The target is a putative tRNA (cytidine(34)-2'-O)-methyltransferase from bacteria, and the binder is a nanobody.

Target sequence: MTINVVLYQPEIPANTGNIARTCAATDTKLHLIRPLGFSTDDKMLRRAGLDYWQYVDITYYDSIEAFFEQTDGTYYLLTKFGSKTHTSQDFTDTNENHYFIFGKETTGLPGWVKDKYENTALRIPMNDNVRALNLSNTAAILIYEALRQQNYPGLS

Starting nanobody, the first parent sequence: QVQLQESGGGLVQAGGSLRLSCAASGTTYSIDYMGWYRQAPGKERELVASISIDGEPFYADSVKGRFTISRDNAKNTVYLQMNSLKPEDTAVYYCAVYIPRKDGLYEYDLYWGQGTQVTVSS

Backbone model:
């Protein structure tokens, strides 16, 4: 699988847990950039999601700079005002690593990251009836759009 | 203007109990998450417990089984029942609320209370 979810300094445990479950179900790689806003003690993580945590390929990084240094591929930001809709981007290349990068639930991504990857910033179309979407829902939408384009490799 | 009013802190003997409360006012928008953080001297602020608008709780491993979080959505109030208190629970406890940000895709505005001291003596 060439689909990767990256969480920059996540703050809300439920979001990270729900995203991890989706990653387990889809063979999506999960990248967690420290610091996290909650403890990731093995006992707590195992109790909260023991039936699927063993199936998640999780990598931790001490900084977003370390993440970029240790990885290679195409990086997409998820923002309210991204220049492209999530469906307009081509994810069909299964030999390319696709990284969907999500910022903190409170402050989003660092400014230099937003500036550098502005051209691959994606938005999910929505109306005005709500102020925001839940982070874990936005991750799931992106994961399954990429899977849809790849025709669900290894999934039934 | 969002305002948080905390109460219930104090001094208690080890093994005792305290109940913290925090009422949020000044918003007509949903408060998707409410929670309690704590900060002991010389340590970083850490999440103790949080609870979603649907009542789904999360607990730090260090307090699980001893602390219970609950919320009253009609009053926009969150509670932390702290039982079997230990000296290592001594900290300033901060109420926190997460309200969806208007200009974000998934971001929240985060609001903090001023903190309430909990001291557990041995």
């Amino acid at each position: 699988m060439t689909i990767n979810v990256v969480l920059y300094q996540p703050e809300i445990p439920a979001n990270t847990g729900n995203i991890a479950r989706t990653c387990a179900a889809t063979d999506t790689k999960l990248h967690l950039i420290r610091p996290l806003g909650f403890s990731t003690d093995d006992k707590m993580l195992r109790r909260a999601g023991l039936d699927y945590w063993q199936y998640v390929d999780i990598t931790y990084y001490d900084s977003i700079e370390a993440f970029f240094e240790q990885t290679d591929g195409t990086y997409y930001l998820l923002t309210k005002f991204g220049s492209k809709t999530h469906t307009s981007q081509d994810f069909t290349d299964t030999n390319e690593n696709h990284y969907f990068i999500f910022g903190k639930e409170t402050t989003g991504l660092p400014g230099w990251v937003k500036d550098k990857y502005e051209n691959t910033a994606l938005r999910i179309p929505m109306n005005d009836n709500v102020r925001a979407l839940n982070l874990s829902n936005t991750a799931a939408i992106l994961i399954y759009e990429a899977l849809r384009q790849q025709n669900y490799p290894g999934l039934s | 203007q969002v305002q948080l009013q905390e109460s219930g802190g104090g001094l208690v003997q080890a093994g005792g109990s305290l109940r913290l409360s925090c009422a949020a006012s000044g918003t007509t928008y949903s408060i998707d998450y409410m929670g309690w953080y704590r900060q002991a001297p010389g340590k970083e602020r850490e999440l103790v417990a949080s609870i979603s608008i649907d009542g789904e709780p999360f607990y730090a491993d260090s307090v699980k089984g001893r602390f219970t979080i609950s919320r009253d959505n009609a009053k926009n109030t969150v509670y932390l029942q702290m039982n079997s208190l230990k000296p290592e629970d001594t900290a300033v406890y901060y109420c926190a609320v997460y309200i969806p940000r208007k200009d974000g895709l998934y971001e929240y505005d985060l609001y903090w209370g001023q903190g309430t001291q909990v001291t557990v003596s041995s």

All structures here are computed, and each effect comes from comparing predicted interfaces, not from a measurement.

Is predicted binding gained or reduced with K102R + L105F + E107G? All three positions lie in CDR3. In the parent sequence, K102 only skirts the target's K80 and R131. L105 packs against the target's L78, T79, K80, L133 and T138, and its backbone pairs with that of L133. E107 rests against the target's E105.

Result: Reduced, and by a large margin, in the prediction. The model settles on no reliable placement for the trio, so no new contacts can be read. Phenylalanine is bulkier than leucine and may not fit among so many neighbors, but the three substitutions came together and the blame can't be divided. The parent sequence stays as it was.

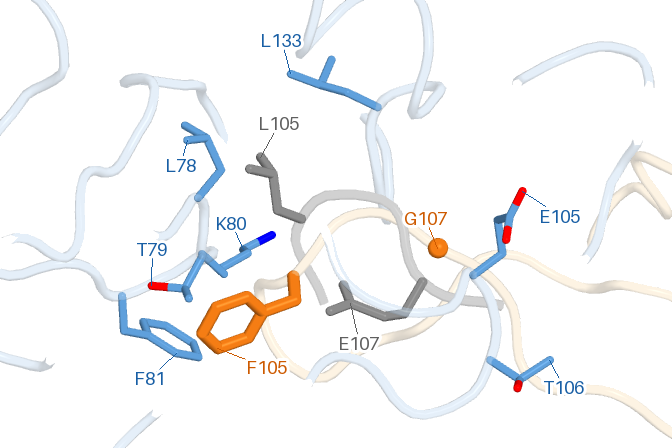
L105F + E107G, with the old side chains in gray, the new ones in orange and the target's L78, T79, K80, F81, E105, T106 and L133 in blue, laid onto the parent's pose. Only one of the repeated predictions is pictured each time, with dashes for its possible hydrogen bonds; the description keeps to bonds found in a majority of the models.

With Y98F + G104S + Y108Q, is predicted binding to the target tightened or loosened? These are CDR3 positions too. Y98 packs on the target's I12 and T106. G104 merely comes near K80, R131 and A132. Y108 packs on I12 and E105, and its backbone pairs with that of E105.

Result: Tightened, by the look of the prediction. F98 keeps both of Y98's contacts, S104 still only skirts the target, and Q108 keeps the backbone pairing and the contact with E105 while giving up I12. Nearby, the binder's L105 gains I124 but no longer packs on L133. A likely reason is that F98 stays in its greasy spot without a hydroxyl to bury, though no single substitution can be credited. All three are carried into the new parent sequence.

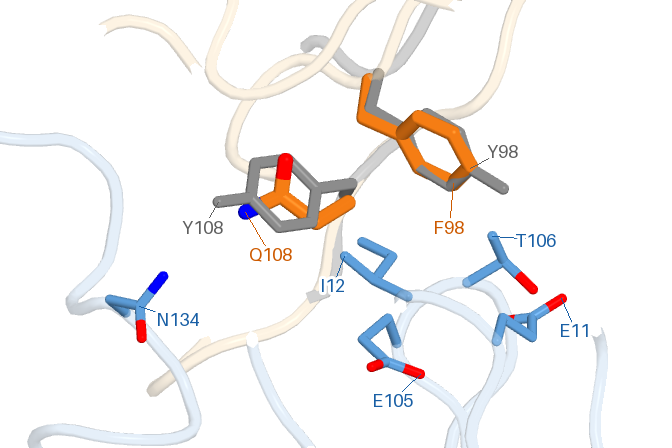
Y98F + Y108Q beside the target's E11, I12, E105, T106 and N134.

What's the predicted binding verdict on Y29W + R101D + Y106I? Y29, in CDR1, packs on the target's R131. In CDR3, the side chain of R101 hydrogen-bonds to the backbone of T106, while Y106 packs on F102 and L135 and its side chain hydrogen-bonds to the backbone of G103.

Result: Unfavorable: much weaker binding is predicted. Again the model offers no trustworthy pose, so the new contacts are unknown. Isoleucine has no polar group to replace tyrosine's hydrogen bond, which may contribute, but this round can't separate that from the other two changes. The parent sequence is kept.

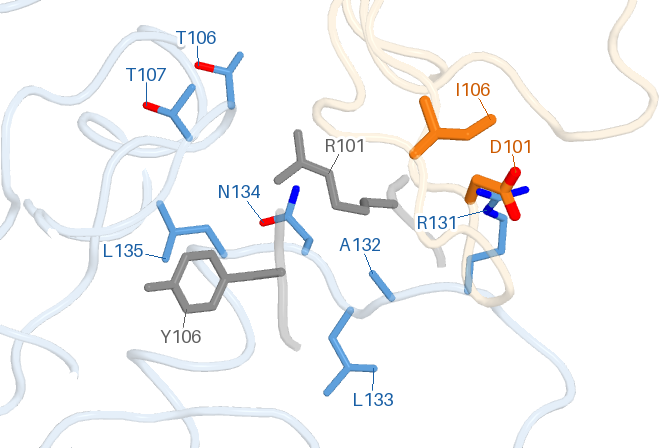
R101D + Y106I near the target's T106, T107, R131, A132, L133, N134 and L135, laid onto the parent's pose.

Could you give me your best estimate of whether F58V strengthens, weakens or preserves predicted binding to the target? F58 sits in CDR2, where its ring packs on the target's P13, F38 and M44.

Result: Weakens, by this estimate. V58 still reaches P13 and M44 and adds A48, but it loses F38. The binder's L47 picks up M44 as D61 stops packing on it. Valine is smaller and lacks the aromatic ring, so it probably covers this greasy patch less well. F58 remains in the parent sequence.

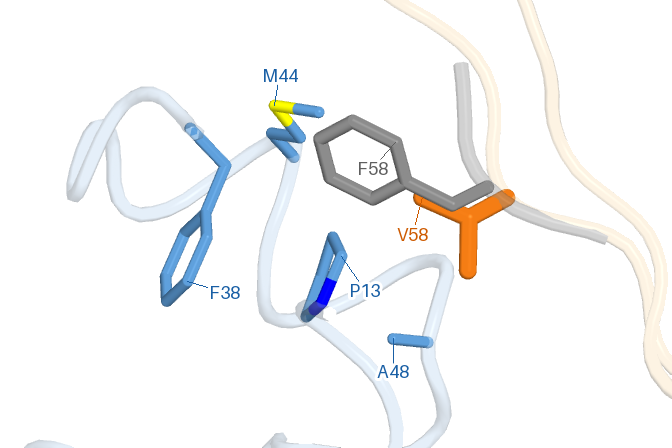
F58V beside the target's P13, F38, M44 and A48.

Is predicted binding gained or reduced with Y33L + R101N + D103E? Y33, in CDR1, packs on the target's I12 and hydrogen-bonds to N15 and N134. In CDR3, R101 holds the backbone of T106 through its side chain, and D103 packs on F81.

Result: Reduced, and heavily, in the prediction. No dependable pose emerges, so there are no new contacts to describe. Leucine can't make the hydrogen bonds that tyrosine makes, which is a plausible part of the loss. How much each substitution contributes stays open, and none is carried forward.

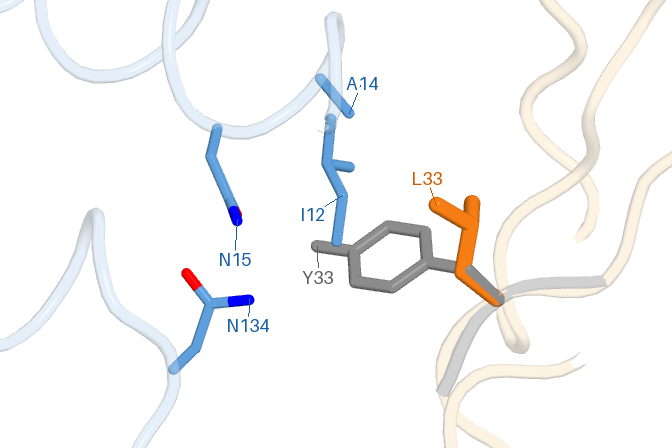
Y33L near the target's I12, A14, N15 and N134, laid onto the parent's pose.

With L105P, is predicted binding to the target tightened or loosened? This CDR3 leucine now packs on the target's L78, T79, I124 and T138, with its backbone paired to that of L133.

Result: Loosened, by the look of the prediction, and by a lot. This time the pose is readable. P105 keeps the backbone pairing but packs on M126 and A132 instead of leucine's old partners. The surroundings shift too: the binder's Y106 loses F102, Y33 loses its hydrogen bond to N134, and D103 loses F81. Proline is smaller and more rigid than leucine, so it likely fits this site poorly. L105 stays in the parent sequence.

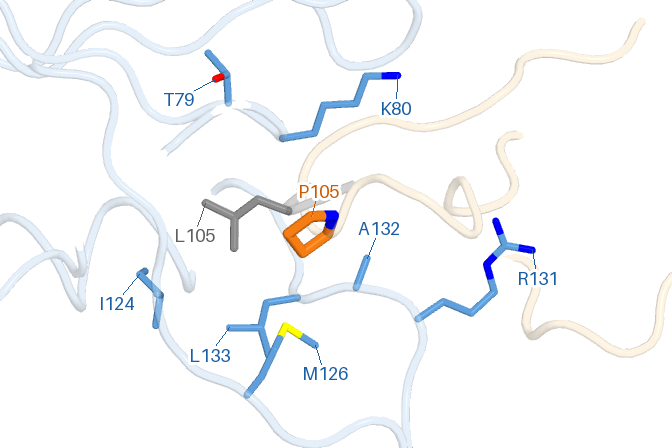
L105P beside the target's T79, K80, I124, M126, R131, A132 and L133.

What's the predicted binding verdict on L110R? L110 lies near the end of CDR3 and packs on the target's T106.

Result: Favorable: stronger binding is predicted. R110 keeps the contact with T106 and adds a salt bridge with the target's E11. The positive charge beside a negative one is the likely reason, and since this is the only substitution in the round, the effect belongs to it. R110 joins the parent sequence.

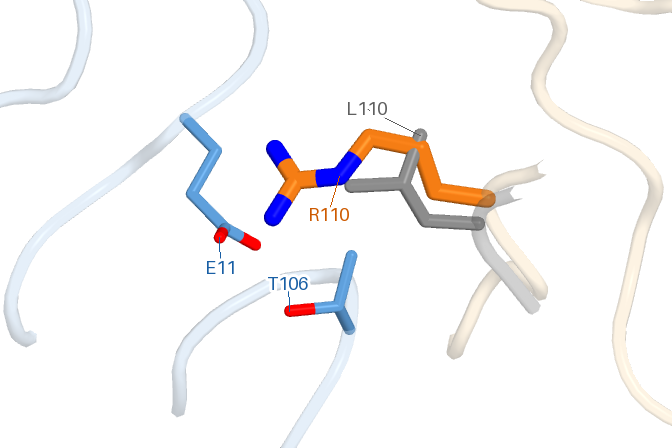
L110R beside the target's E11 and T106.

Could you give me your best estimate of whether Y106W strengthens, weakens or preserves predicted binding to the target? Y106, in CDR3, packs on the target's F102 and L135, and its side chain hydrogen-bonds to the backbone of G103.

Result: Weakens, by this estimate. W106 keeps F102 and L135 and adds L78, yet the hydrogen bond to G103 is gone. Next to it, the binder's L105 trades I124 for L133. Losing that bond probably outweighs the extra packing, so an aromatic ring alone doesn't seem to be enough here. Y106 is retained.

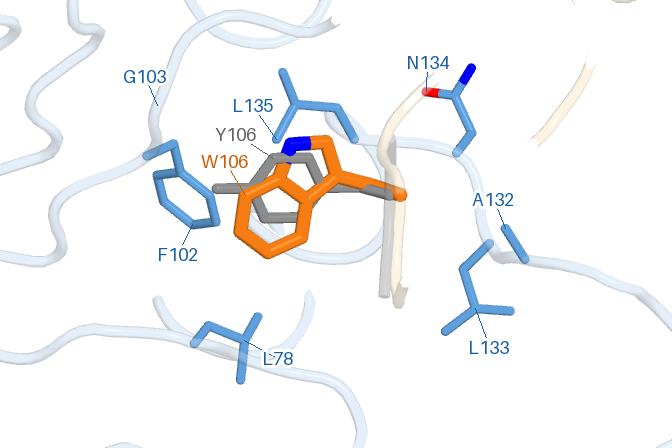
Y106W beside the target's L78, F102, G103, A132, L133, N134 and L135.

Is predicted binding gained or reduced with Y59R? Y59 belongs to CDR2 and sits at the edge of the interface, only just within reach of the target's M44.

Result: Neither; the prediction is essentially unchanged. R59 makes no lasting contact with the target. A side chain that contributes so little can probably be exchanged at little cost, even for a charged one. The parent sequence keeps Y59.

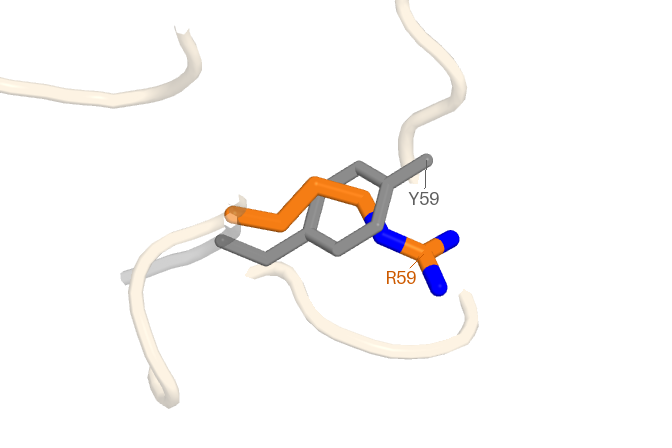
Y59R, with no target residue close enough to be drawn.

With Y59F, is predicted binding to the target tightened or loosened? The starting point is the same: a CDR2 tyrosine that comes near M44 and does little else.

Result: Seemingly neither, in the prediction. F59 finds no steady partner on the target. The neighboring D61 loses its salt bridge with the target's R47, which might be expected to cost something, and the contacts don't explain why it doesn't. Y59 stays.

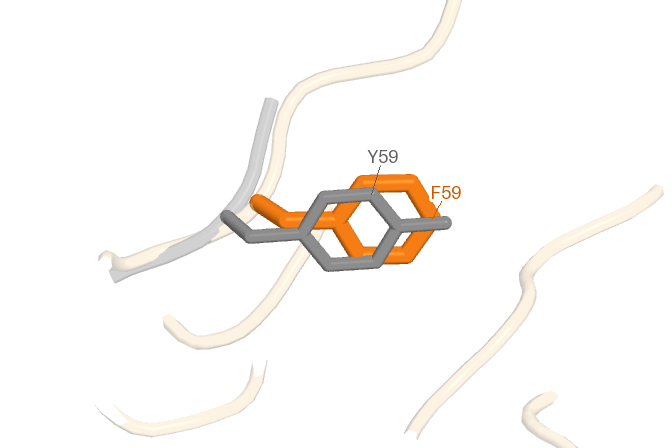
Y59F, with no target residue close enough to be drawn.

What's the predicted binding verdict on Y106R? The CDR3 tyrosine is still packed on the target's F102 and L135 and bonded through its side chain to the backbone of G103.

Result: Unfavorable: far weaker binding is predicted. The model finds no reliable pose, so arginine's new contacts can't be given. A positive charge in place of an aromatic ring is likely a poor match for F102 and L135. As a single substitution, it shows how sensitive this position is. Y106 stays in the parent sequence.

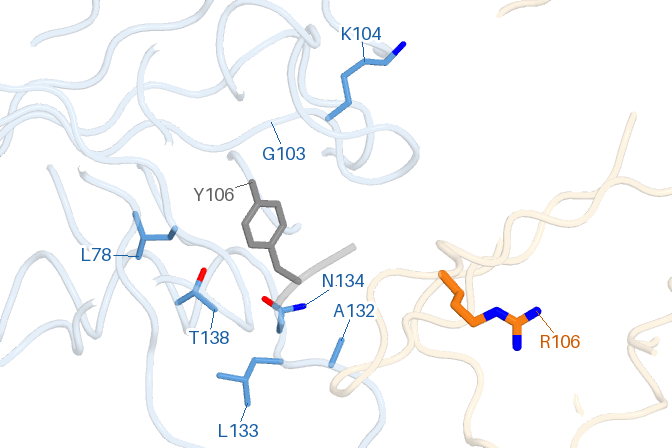
Y106R near the target's L78, G103, K104, A132, L133, N134 and T138, laid onto the parent's pose.

Could you give me your best estimate of whether F58A + F98H + R101L strengthens, weakens or preserves predicted binding to the target? F58, in CDR2, packs on the target's P13, F38 and M44. In CDR3, F98 packs on I12 and T106, and R101's side chain hydrogen-bonds to the backbone of T106.

Result: Weakens, by this estimate, and severely. The pose can't be trusted, so nothing is known of the new contacts. Alanine has far less surface than phenylalanine, and leucine can't form arginine's hydrogen bond; either may matter, but the round doesn't isolate them. The parent sequence is unchanged.

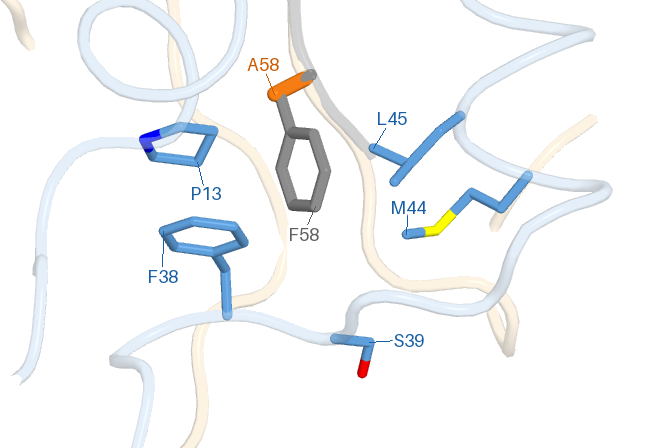
F58A near the target's P13, F38, S39, M44 and L45, laid onto the parent's pose.

Is predicted binding gained or reduced with Y33G + D103N + Y106G? In CDR1, Y33 packs on the target's I12 and A14 and hydrogen-bonds to N15 and N134. In CDR3, D103 forms a salt bridge with K80 and packs on F81, while Y106 has its contacts with F102, L135 and the backbone of G103.

Result: Reduced, and strongly, in the prediction. G33 has no steady contact, G106 only grazes E105, L133 and L135, and N103 is left with a backbone pairing to R131. The binder's L105 also loses I124 and its backbone pairing with L133. Two glycines in place of two tyrosines strip away much of the contact surface, a likely cause, though the shares remain unknown. None of the three is kept.

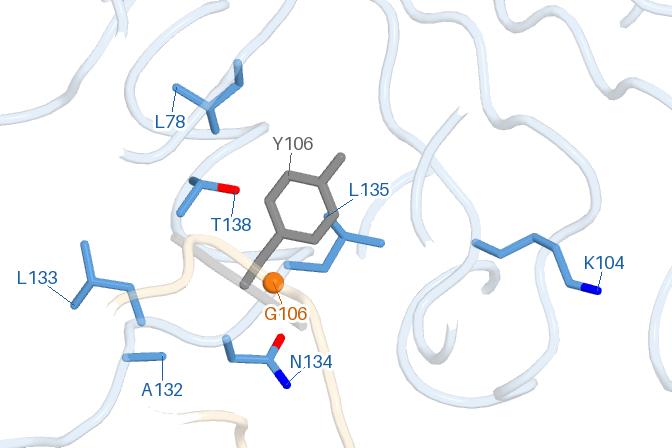
Y106G beside the target's L78, K104, A132, L133, N134, L135 and T138.

With Y33W + Y106F + R110K, is predicted binding to the target tightened or loosened? Y33 and Y106 each combine packing with hydrogen bonds, as in the previous round. R110, in CDR3, has its salt bridge with the target's E11 and packs on T106.

Result: Loosened, by the look of the prediction, and by a wide margin. W33 packs on I12 and P13 without the hydrogen bonds to N15 and N134. F106 packs on F102, L135 and T138 but loses the bond to G103. K110 keeps both of arginine's contacts. The lost tyrosine hydroxyls are the likelier cause, but the substitutions were never separated. The parent sequence stands.

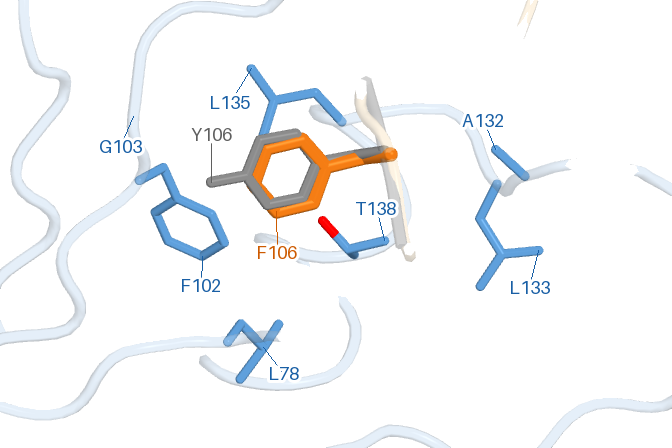
Y106F beside the target's L78, F102, G103, A132, L133, L135 and T138.

What's the predicted binding verdict on D103V? This CDR3 aspartate forms a salt bridge with the target's K80 and packs on F81.

Result: Unfavorable: much weaker binding is predicted. V103 lies near K80 and F81 but scarcely touches either, and the binder's L105 swaps I124 for L133. Valine has no charge to offer K80, which probably explains much of the loss. D103 stays.

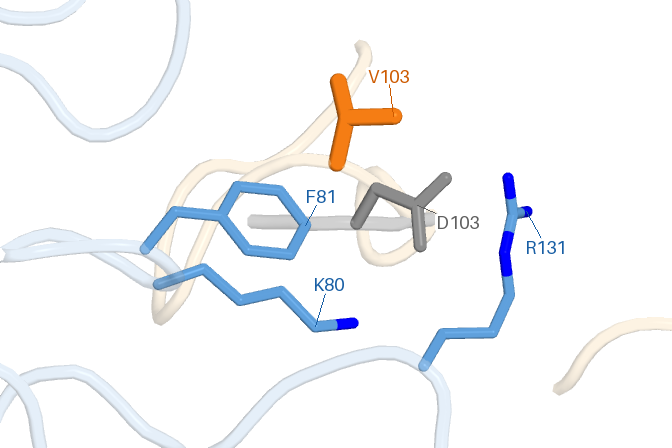
D103V beside the target's K80, F81 and R131.

The overall best is therefore the parent sequence carrying Y98F, G104S, Y108Q and L110R, predicted to bind far better than the starting nanobody.

Final sequence: QVQLQESGGGLVQAGGSLRLSCAASGTTYSIDYMGWYRQAPGKERELVASISIDGEPFYADSVKGRFTISRDNAKNTVYLQMNSLKPEDTAVYYCAVFIPRKDSLYEQDRYWGQGTQVTVSS

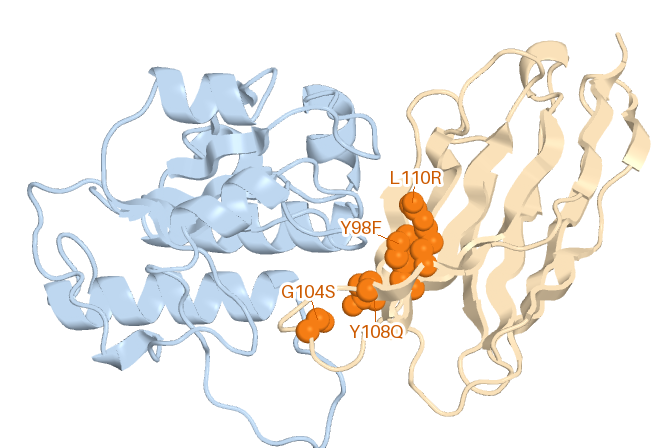
The whole final complex, with the target in pale blue, the binder in pale orange and the side chains that differ from the start as orange spheres.

What does this target want from a binder? The predictions favor a CDR3 whose side chains each meet a specific need. Position 105 favors leucine, set among L78, T79, K80, I124 and T138; proline alone is very costly, and phenylalanine appears only in a losing group. Position 106 favors tyrosine, which offers both a ring and a hydrogen bond: tryptophan and arginine each lose on their own, while isoleucine, glycine and phenylalanine lose in company. Position 103 favors aspartate facing K80, and uncharged valine is best avoided. Position 110 favors arginine facing E11; lysine keeps the same contacts, but its own effect is unknown.

Around this core, position 58 favors a large aromatic side chain against P13, F38 and M44, since valine alone weakens the prediction. Tyrosine at 33 and arginine at 101 look valuable for their hydrogen bonds, but their replacements were tried only in groups. Phenylalanine at 98 and glutamine at 108 belong to a winning group, so their separate merits are unproven. Position 59 seems free to vary, at least to arginine or phenylalanine.